# Side-chain swaps in a minibinder against an Asgard CENP-V/GFA domain protein

The binder covered a target surface built largely from β-strands and their connecting loops, where hydrophobic side chains lay among polar and charged ones. The target was a CENP-V/GFA domain-containing protein from the Asgard archaea, and the binder was a helical protein of 94 residues. All structures and effects on binding described here came from calculation, and none from experiment.

Target sequence: MVDITINYLDCCDKPSLYTVKVIYESNHDLESLRICRNCGAYWFYRFHEYVSFYGDDDITVWYSPLTKDEAERIENAEDRPELSFLKNRESFMEDSQGVKKVKGQPDFPWS

Starting binder: GVLSPDFMEELREVLEREVGGFPNPEEGLEILKRWFEAYRERMDEELVEDLAILVQDYAFAAEIGSTTRRNLLRLLFRVERQLARVRRERRRRQ

The two are predicted to dock like this:
């Protein structure tokens, strides 16, 4: 069974995110503002793909909770918004080892 | 073209809700195969390759009860990236 659930998010009993806006993308990166379809909580989503020398790529995704005011600032920004306020935000990180809580998103030096 | 915002949004919904959300892997696989066959000639080469890999992995997972969550997440990333690029191009034309 292919399973893309994100039930480890804690905004409600059955989180289901919708992408409101893609903030930044590159060949290996995606940052987006997302909203839970079921409870209306906002999340900052980051995807990163690590290219392996041996051909097996590794990916990591992060979900950082946002306040409504923070989400509105991101949504209304014309360019990529300044995101340093997320530096210490408790977030969920998922990689090949599983899901864990982390502080911020690893290495946000160019925000 | 298949790269319109409406098509890419519909494909994302299919992958997220109909393929990834169903507990019956055979039904999910049939939906994905139908979409793949219907739209393969309209997709760019990179998307066709990712969907073909997903179909193979999904068929294998359906046979042994395993999942290829990482390949699905990567495909969703490529769909979202393409949607963002198409939407950005539309804004420039307005």
């Amino acid at each position: 069974m292919v399973d893309i659930t994100i039930n480890y998010l804690d905004c409600c009993d059955k989180p289901s995110l919708y992408t409101v806006k893609v903030i930044y993308e590159s060949n290996h990166d995606l940052e987006s503002l997302r909203i839970c379809r079921n409870c209306g909580a906002y999340w900052f989503y980051r995807f990163h793909e690590y290219v392996s020398f041996y051909g097996d790529d590794d990916i990591t995704v992060w979900y950082s909770p946002l306040t409504k005011d923070e989400a509105e600032r991101i949504e209304n920004a014309e360019d990529r918004p300044e995101l340093s306020f997320l530096k210490n935000r408790e977030s969920f990180m998922e990689d090949s080892q599983g899901v864990k809580k982390v502080k911020g998103q690893p290495d946000f030096p160019w925000s | 073209g298949v790269l319109s915002p409406d098509f890419m949004e519909e494909l994302r919904e299919v992958l997220e809700r109909e393929v990834g959300g169903f507990p019956n892997p055979e039904e999910g696989l049939e939906i994905l195969k139908r979409w793949f066959e219907a739209y393969r000639e309209r997709m760019d080469e990179e998307l066709v390759e990712d969907l073909a890999i997903l179909v193979q992995d999904y068929a294998f997972a359906a046979e042994i009860g395993s999942t290829t969550r990482r390949n699905l997440l990567r495909l969703l990333f490529r769909v979202e990236r393409q949607l963002a690029r198409v939407r950005r191009e539309r804004r420039r034309r307005q």

Binder helix 4 initially supplied most contacts, running from the target's Ile4 and Glu94 past Phe47 to Val22 and Glu25. Helix 1 reached the target's Tyr18 and Arg37. Each variant was built on and compared with the baseline, the best design up to that point.

## p.Leu73Phe+p.Phe77Ser+p.Arg88Lys

Predicted affinity decreased sharply with these helix 4 swaps. In the baseline, Leu73 touched the target's Ile59, Phe77 lay against Asn27, His28, Asp29, Leu30 and Phe47, and Arg88 paired with Glu25. Serine could hardly fill the ring's space, but the variant had no reliable placement, and no swap could be singled out.

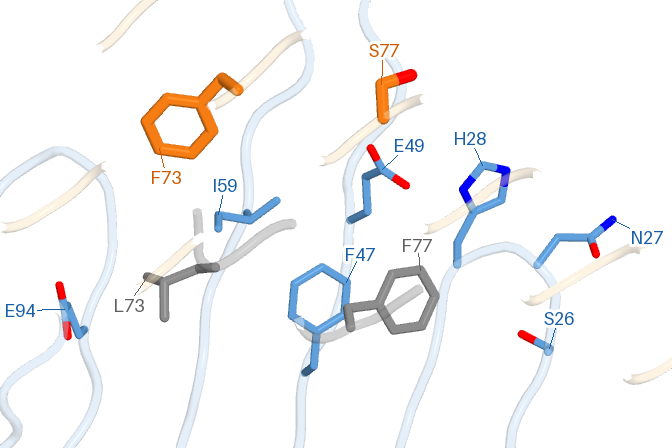
p.Leu73Phe+p.Phe77Ser overlaid on the baseline pose near target Asn27, Phe47 and Ile59, with old side chains gray, new ones orange and target residues blue. In every panel, a dashed line is a polar contact in that particular model; the text goes by what most predictions agree on, which may be fewer bonds.

## p.Glu80Ile

This swap was strongly disfavored by the calculation. Glu80, on binder helix 4, had rested against the target's Thr19 and hydrogen-bonded to it. Isoleucine cannot make that bond, which may explain why no dependable pose was found.

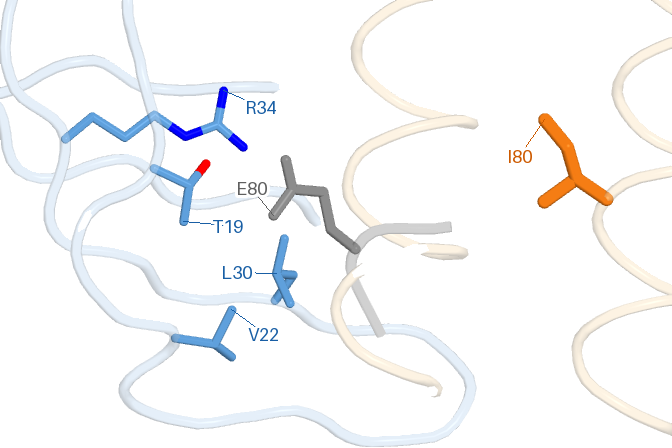
p.Glu80Ile overlaid on the baseline pose beside target Thr19, Leu30 and Arg34.

## p.Arg17Gln+p.Phe77Ile+p.Arg88Lys

The combination was predicted to impair binding severely, and its placement was uncertain. Arg17 in helix 1 had only grazed the target's Arg37, and lysine preserved the charge that had faced Glu25. Loss of the Phe77 ring was therefore the likeliest cause, though it was not isolated.

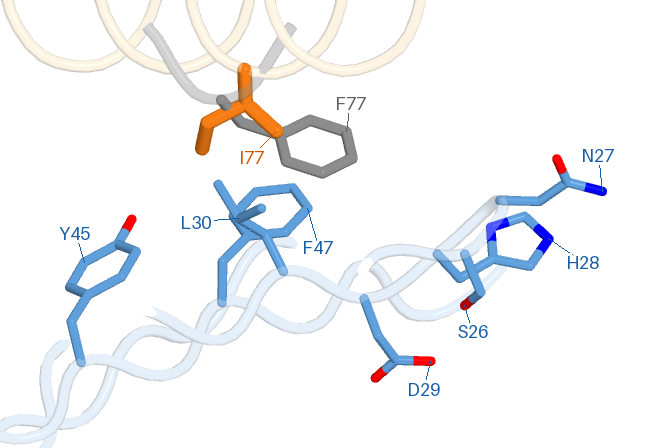
p.Phe77Ile near target Asn27, Leu30 and Phe47.

## p.Glu80Gly+p.Ala84Met

A large reduction in affinity was expected for this pair, which could not be docked convincingly. Glycine removed the side chain that bonded to the target's Thr19 and may have weakened helix 4. Methionine might also have crowded the target's Val22, against which the small Ala84 had fitted.

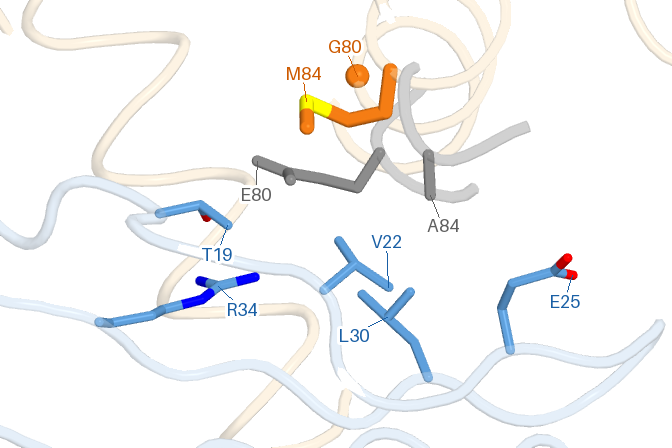
p.Glu80Gly+p.Ala84Met overlaid on the baseline pose near target Thr19, Val22 and Glu25.

## p.Ala61Ile

Predicted affinity was essentially unchanged. Neither alanine nor isoleucine at this helix 3 position made lasting contact with the target, so the added bulk apparently had nothing to engage. The baseline was kept.

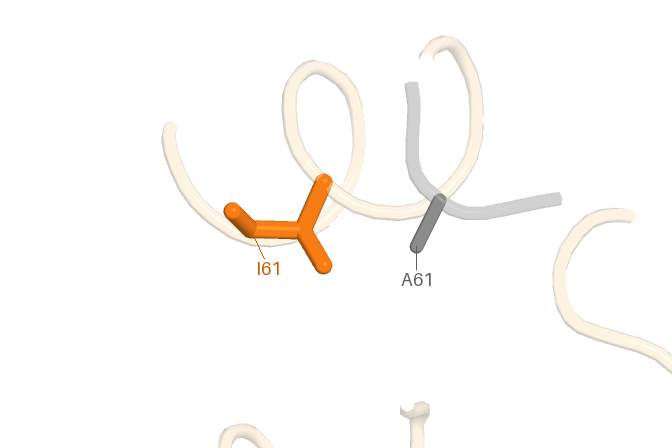
p.Ala61Ile, with the old binder overlaid on the new pose and no target residue close enough to draw.

## p.Asn24Arg+p.Phe77Ile

The calculation heavily disfavored this variant and gave it no trustworthy pose. Asn24, in a binder loop, had merely brushed the target's Met1. Suspicion again fell on position 77, where branched isoleucine offered less surface to the target's Leu30 and Phe47 than a flat ring.

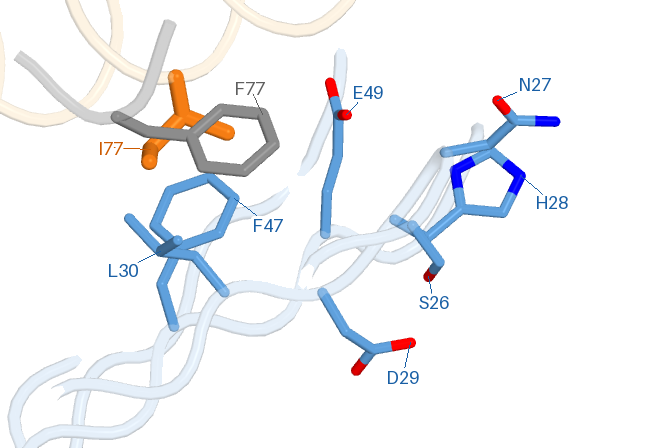
p.Phe77Ile beside target His28, Leu30 and Phe47.

## p.Arg70Tyr+p.Phe77Arg+p.Arg81His

These swaps were predicted to impair binding greatly. Binder Arg70 had formed a salt bridge with the target's Asp58 and bonded to the Asp57 backbone, while Arg81 had met Glu25 and the Asn27 backbone. The variant gave up both arginines and put a charge in place of Phe77. Any of these changes could have left the complex poorly defined.

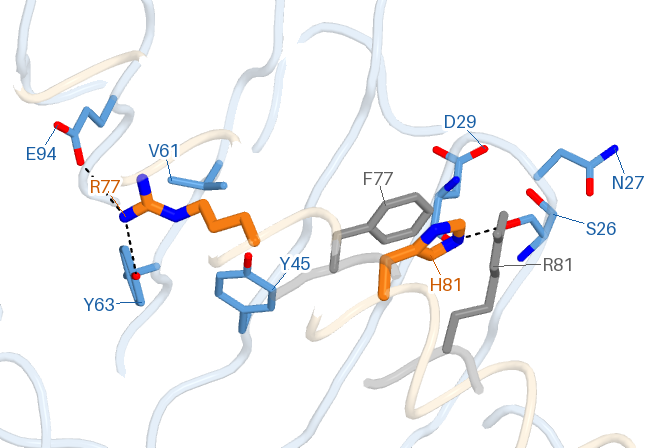
p.Phe77Arg+p.Arg81His near target Ser26, Asn27, Asp29 and Tyr45.

## p.Phe77Leu

Even alone, this conservative swap decreased predicted affinity steeply. Leucine kept the position hydrophobic, yet the binder no longer settled reliably on the target. The patch formed by the target's Asn27 to Leu30 and Phe47 thus seemed to need the size and flat shape of an aromatic ring.

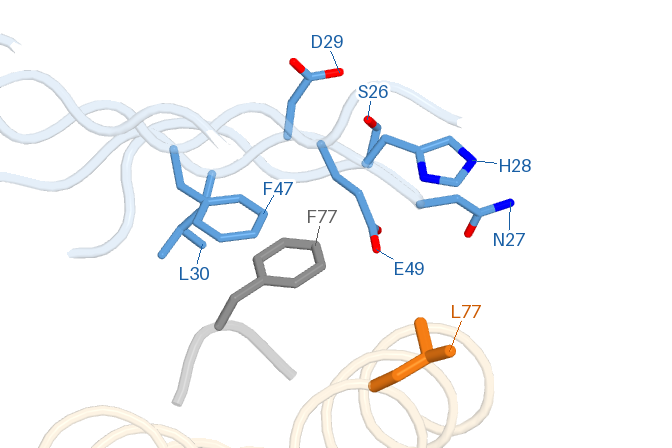
p.Phe77Leu overlaid on the baseline pose among target Asn27, His28, Leu30 and Phe47.

## p.Arg12His+p.Ser66Asn+p.Glu80Met

This variant was expected to reduce affinity substantially and lacked a credible pose. Arg12 in helix 1 had leaned on the target's Tyr18, close to the like-charged Arg37, whereas loop residue Ser66 had no persistent partner. Methionine retained length at position 80 but lacked the carboxylate, consistent with a need for polar bonding to the target's Thr19.

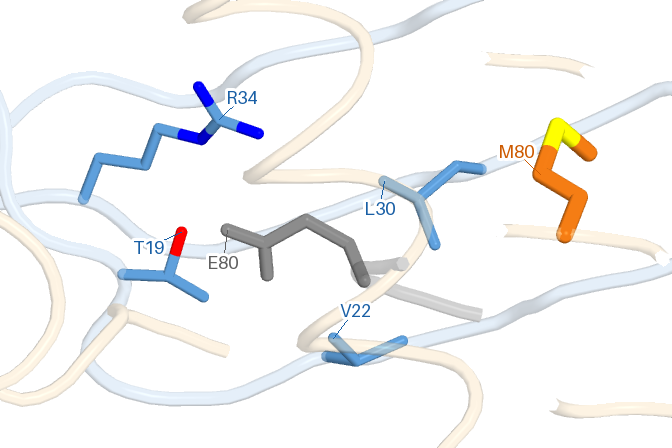
p.Glu80Met overlaid on the baseline pose near target Thr19, Leu30 and Arg34.

## p.Phe22His+p.Leu76Lys+p.Glu80Gly

Predicted affinity fell markedly, and no firm placement emerged. Loop residue Phe22 had scarcely reached the target's Met1. On helix 4, lysine introduced a charge where Leu76 had met the target's hydrophobic Ile4, and glycine removed the link to Thr19. Their separate effects were unresolved.

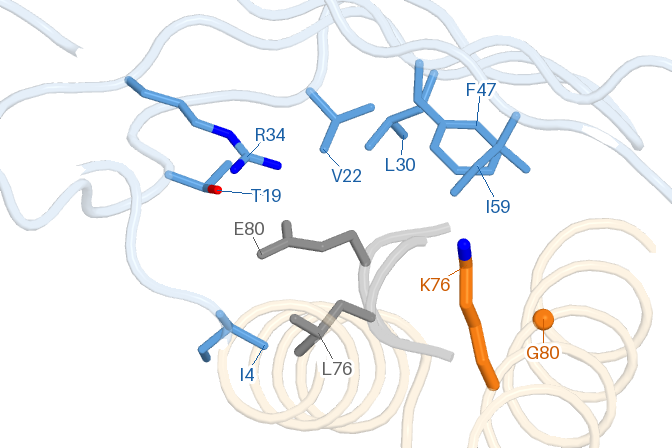
p.Leu76Lys+p.Glu80Gly overlaid on the baseline pose near target Ile4, Thr19 and Phe47.

## p.Pro23Gly+p.Phe60Ser

This pair was strongly favored by the calculation and became the baseline. The contacts did not explain the gain. Binder loop position 23 traded a glancing contact with the target's Met1 for one with Ile4, position 60 in helix 3 had no stable partner before or after, and Leu72 lost contact with the target's Ile4. A more flexible loop or a less bulky helix 3 may have helped the binder settle.

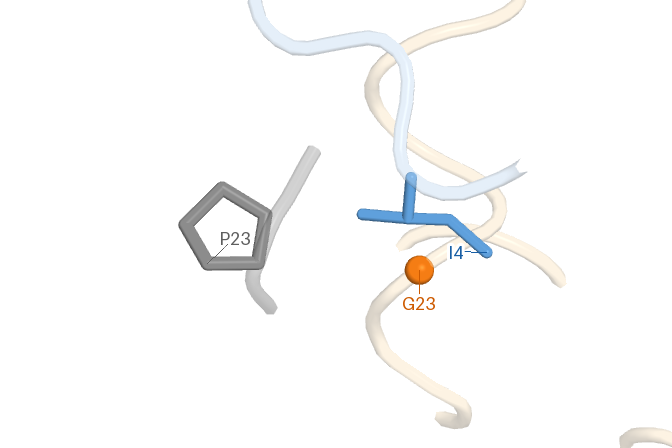
p.Pro23Gly near target Ile4, with the old binder overlaid on the new pose.

## p.Arg69Gln+p.Arg74Ala+p.Phe77Ile

On the new baseline, these helix 4 swaps were predicted to impair binding severely. Arg69 had bonded to the backbone of the target's Ile4 and Thr5 and paired with Glu94, while Arg74 had paired with the target's Glu49 and touched Ile59. Removing both charges along with the Phe77 ring left no reliable pose.

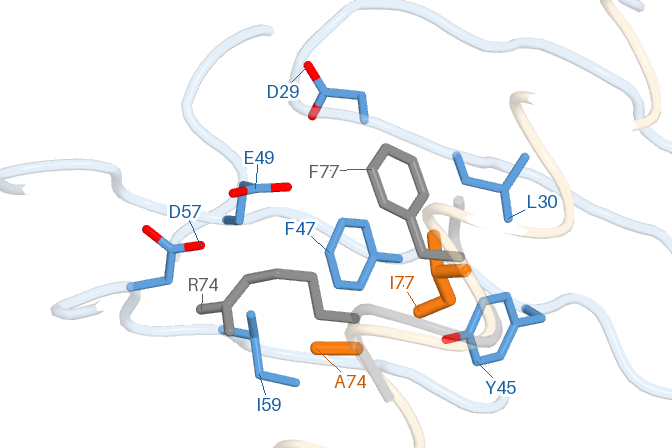
p.Arg74Ala+p.Phe77Ile near target Leu30, Phe47, Glu49 and Ile59.

## p.Leu73Trp

The swap was expected to enhance affinity and was carried forward. Leu73 had by then only skimmed the target's Phe47, whereas the larger indole reached Ile59, Val61 and Glu94. The pose also shifted, bringing binder Glu49 into a hydrogen bond with the target's Tyr18 and binder Ile53 against Arg37. Binder Arg81 lost its bond to the target's Asn27 backbone, and Arg85 left Glu25. The gain could have reflected the ring's packing, the new helix 3 contacts or both.

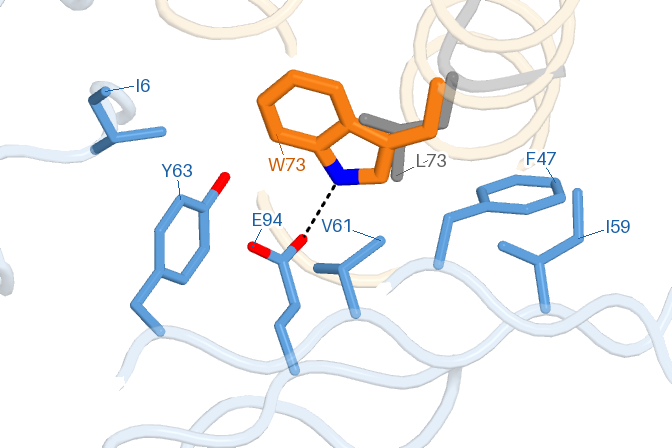
p.Leu73Trp beside target Phe47, Ile59, Val61 and Glu94.

## p.Ala62Val

Predicted affinity decreased greatly, although neither residue at this loop position held a target contact. The binder shifted and lost the helix 3 contacts with the target's Tyr18 and Arg37, while Arg69, Arg81 and Arg85 recovered links to Thr5, Asn27 and Glu25, respectively. Branched valine may have distorted the loop and displaced the neighboring helix.

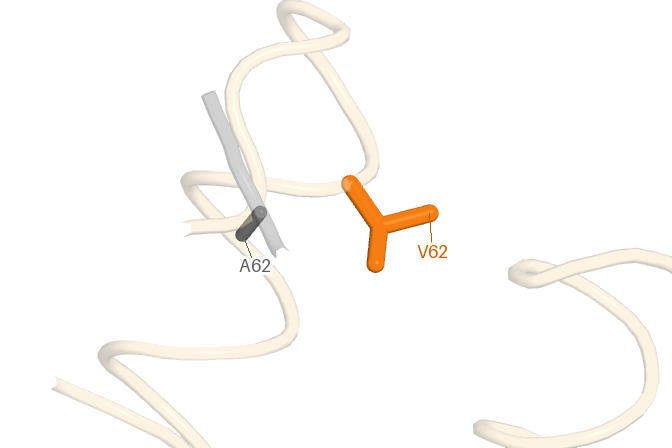
p.Ala62Val, with the old binder overlaid on the new pose and no target residue near enough to show.

## p.Ala38Glu+p.Ser60Asp+p.Trp73Leu

Together these swaps were predicted to improve binding, and they formed the next baseline. Position 38 in helix 2 remained without a regular target contact. Ser60 had come to rest against the target's Thr5, and Asp60 met Ile6 instead, while binder Ile64 gained contact with Tyr8. Leu73 kept only Ile59 of the tryptophan's partners. No swap could be credited alone, but the indole was evidently dispensable in this setting.

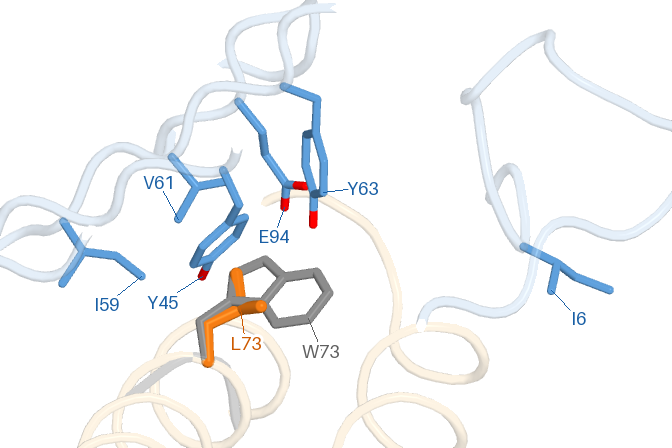
p.Trp73Leu near target Ile59, Val61 and Glu94.

## p.Arg74Tyr

The calculation showed no clear preference for this swap, and the baseline stayed. Arginine's salt bridge with the target's Glu49 gave way to ring contacts with Phe47 and Ile59. At this helix 4 position, hydrophobic packing apparently offset the lost charge pair.

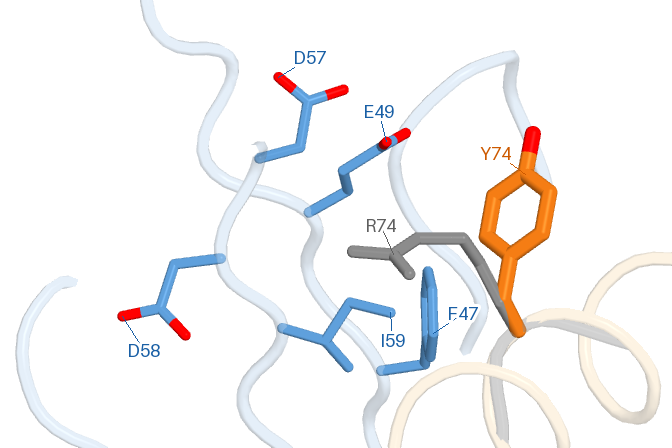
p.Arg74Tyr among target Phe47, Glu49 and Ile59.

## The resulting design

The best design differed from the start by p.Pro23Gly+p.Ala38Glu+p.Phe60Asp. Its predicted affinity was much higher, and its interface was modelled with confidence.

Final binder: GVLSPDFMEELREVLEREVGGFGNPEEGLEILKRWFEEYRERMDEELVEDLAILVQDYADAAEIGSTTRRNLLRLLFRVERQLARVRRERRRRQ

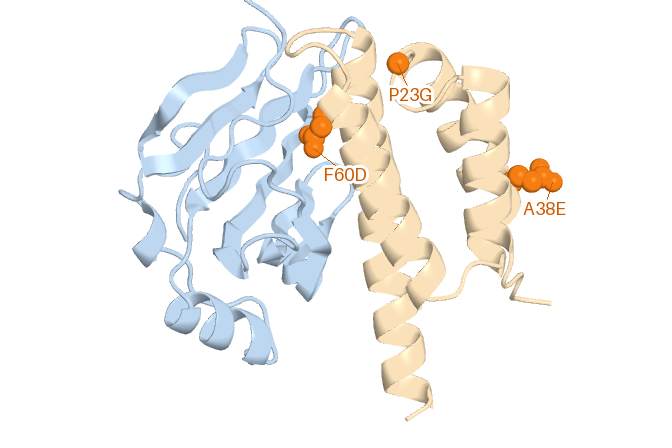
The whole final complex, with the target pale blue, the binder pale orange and side chains that differ from the start as orange spheres.

## What the predictions favored at this surface

The clearest preferences lay on binder helix 4. Position 77 favored phenylalanine against the target's Asn27 to Leu30 and Phe47, although no other aromatic residue was tried. Position 80 favored glutamate, which in the final model hydrogen-bonded to the target's Thr19 and Ser32 and paired with Arg34. Binder arginines 69, 81 and 88 complemented the target's Glu94 and Glu25, but were never tested singly. Position 73 accommodated leucine or tryptophan against the target's Ile59, and position 74 accepted arginine or tyrosine.

Helix 3 and the following loop widened the final interface. Binder Glu49 and Gln56 supplied hydrogen bonds to the target's Tyr18 and Arg34, respectively, while hydrophobic Ile53 lay against Arg37 and Ile64 against Tyr8 and Val99. The favored designs combined glycine at binder position 23 with a small polar or acidic residue at 60.

The predictions argued against smaller or non-aromatic residues at binder position 77, nonpolar residues at 80, and valine at 62, where even a residue without target contacts appeared to govern the pose.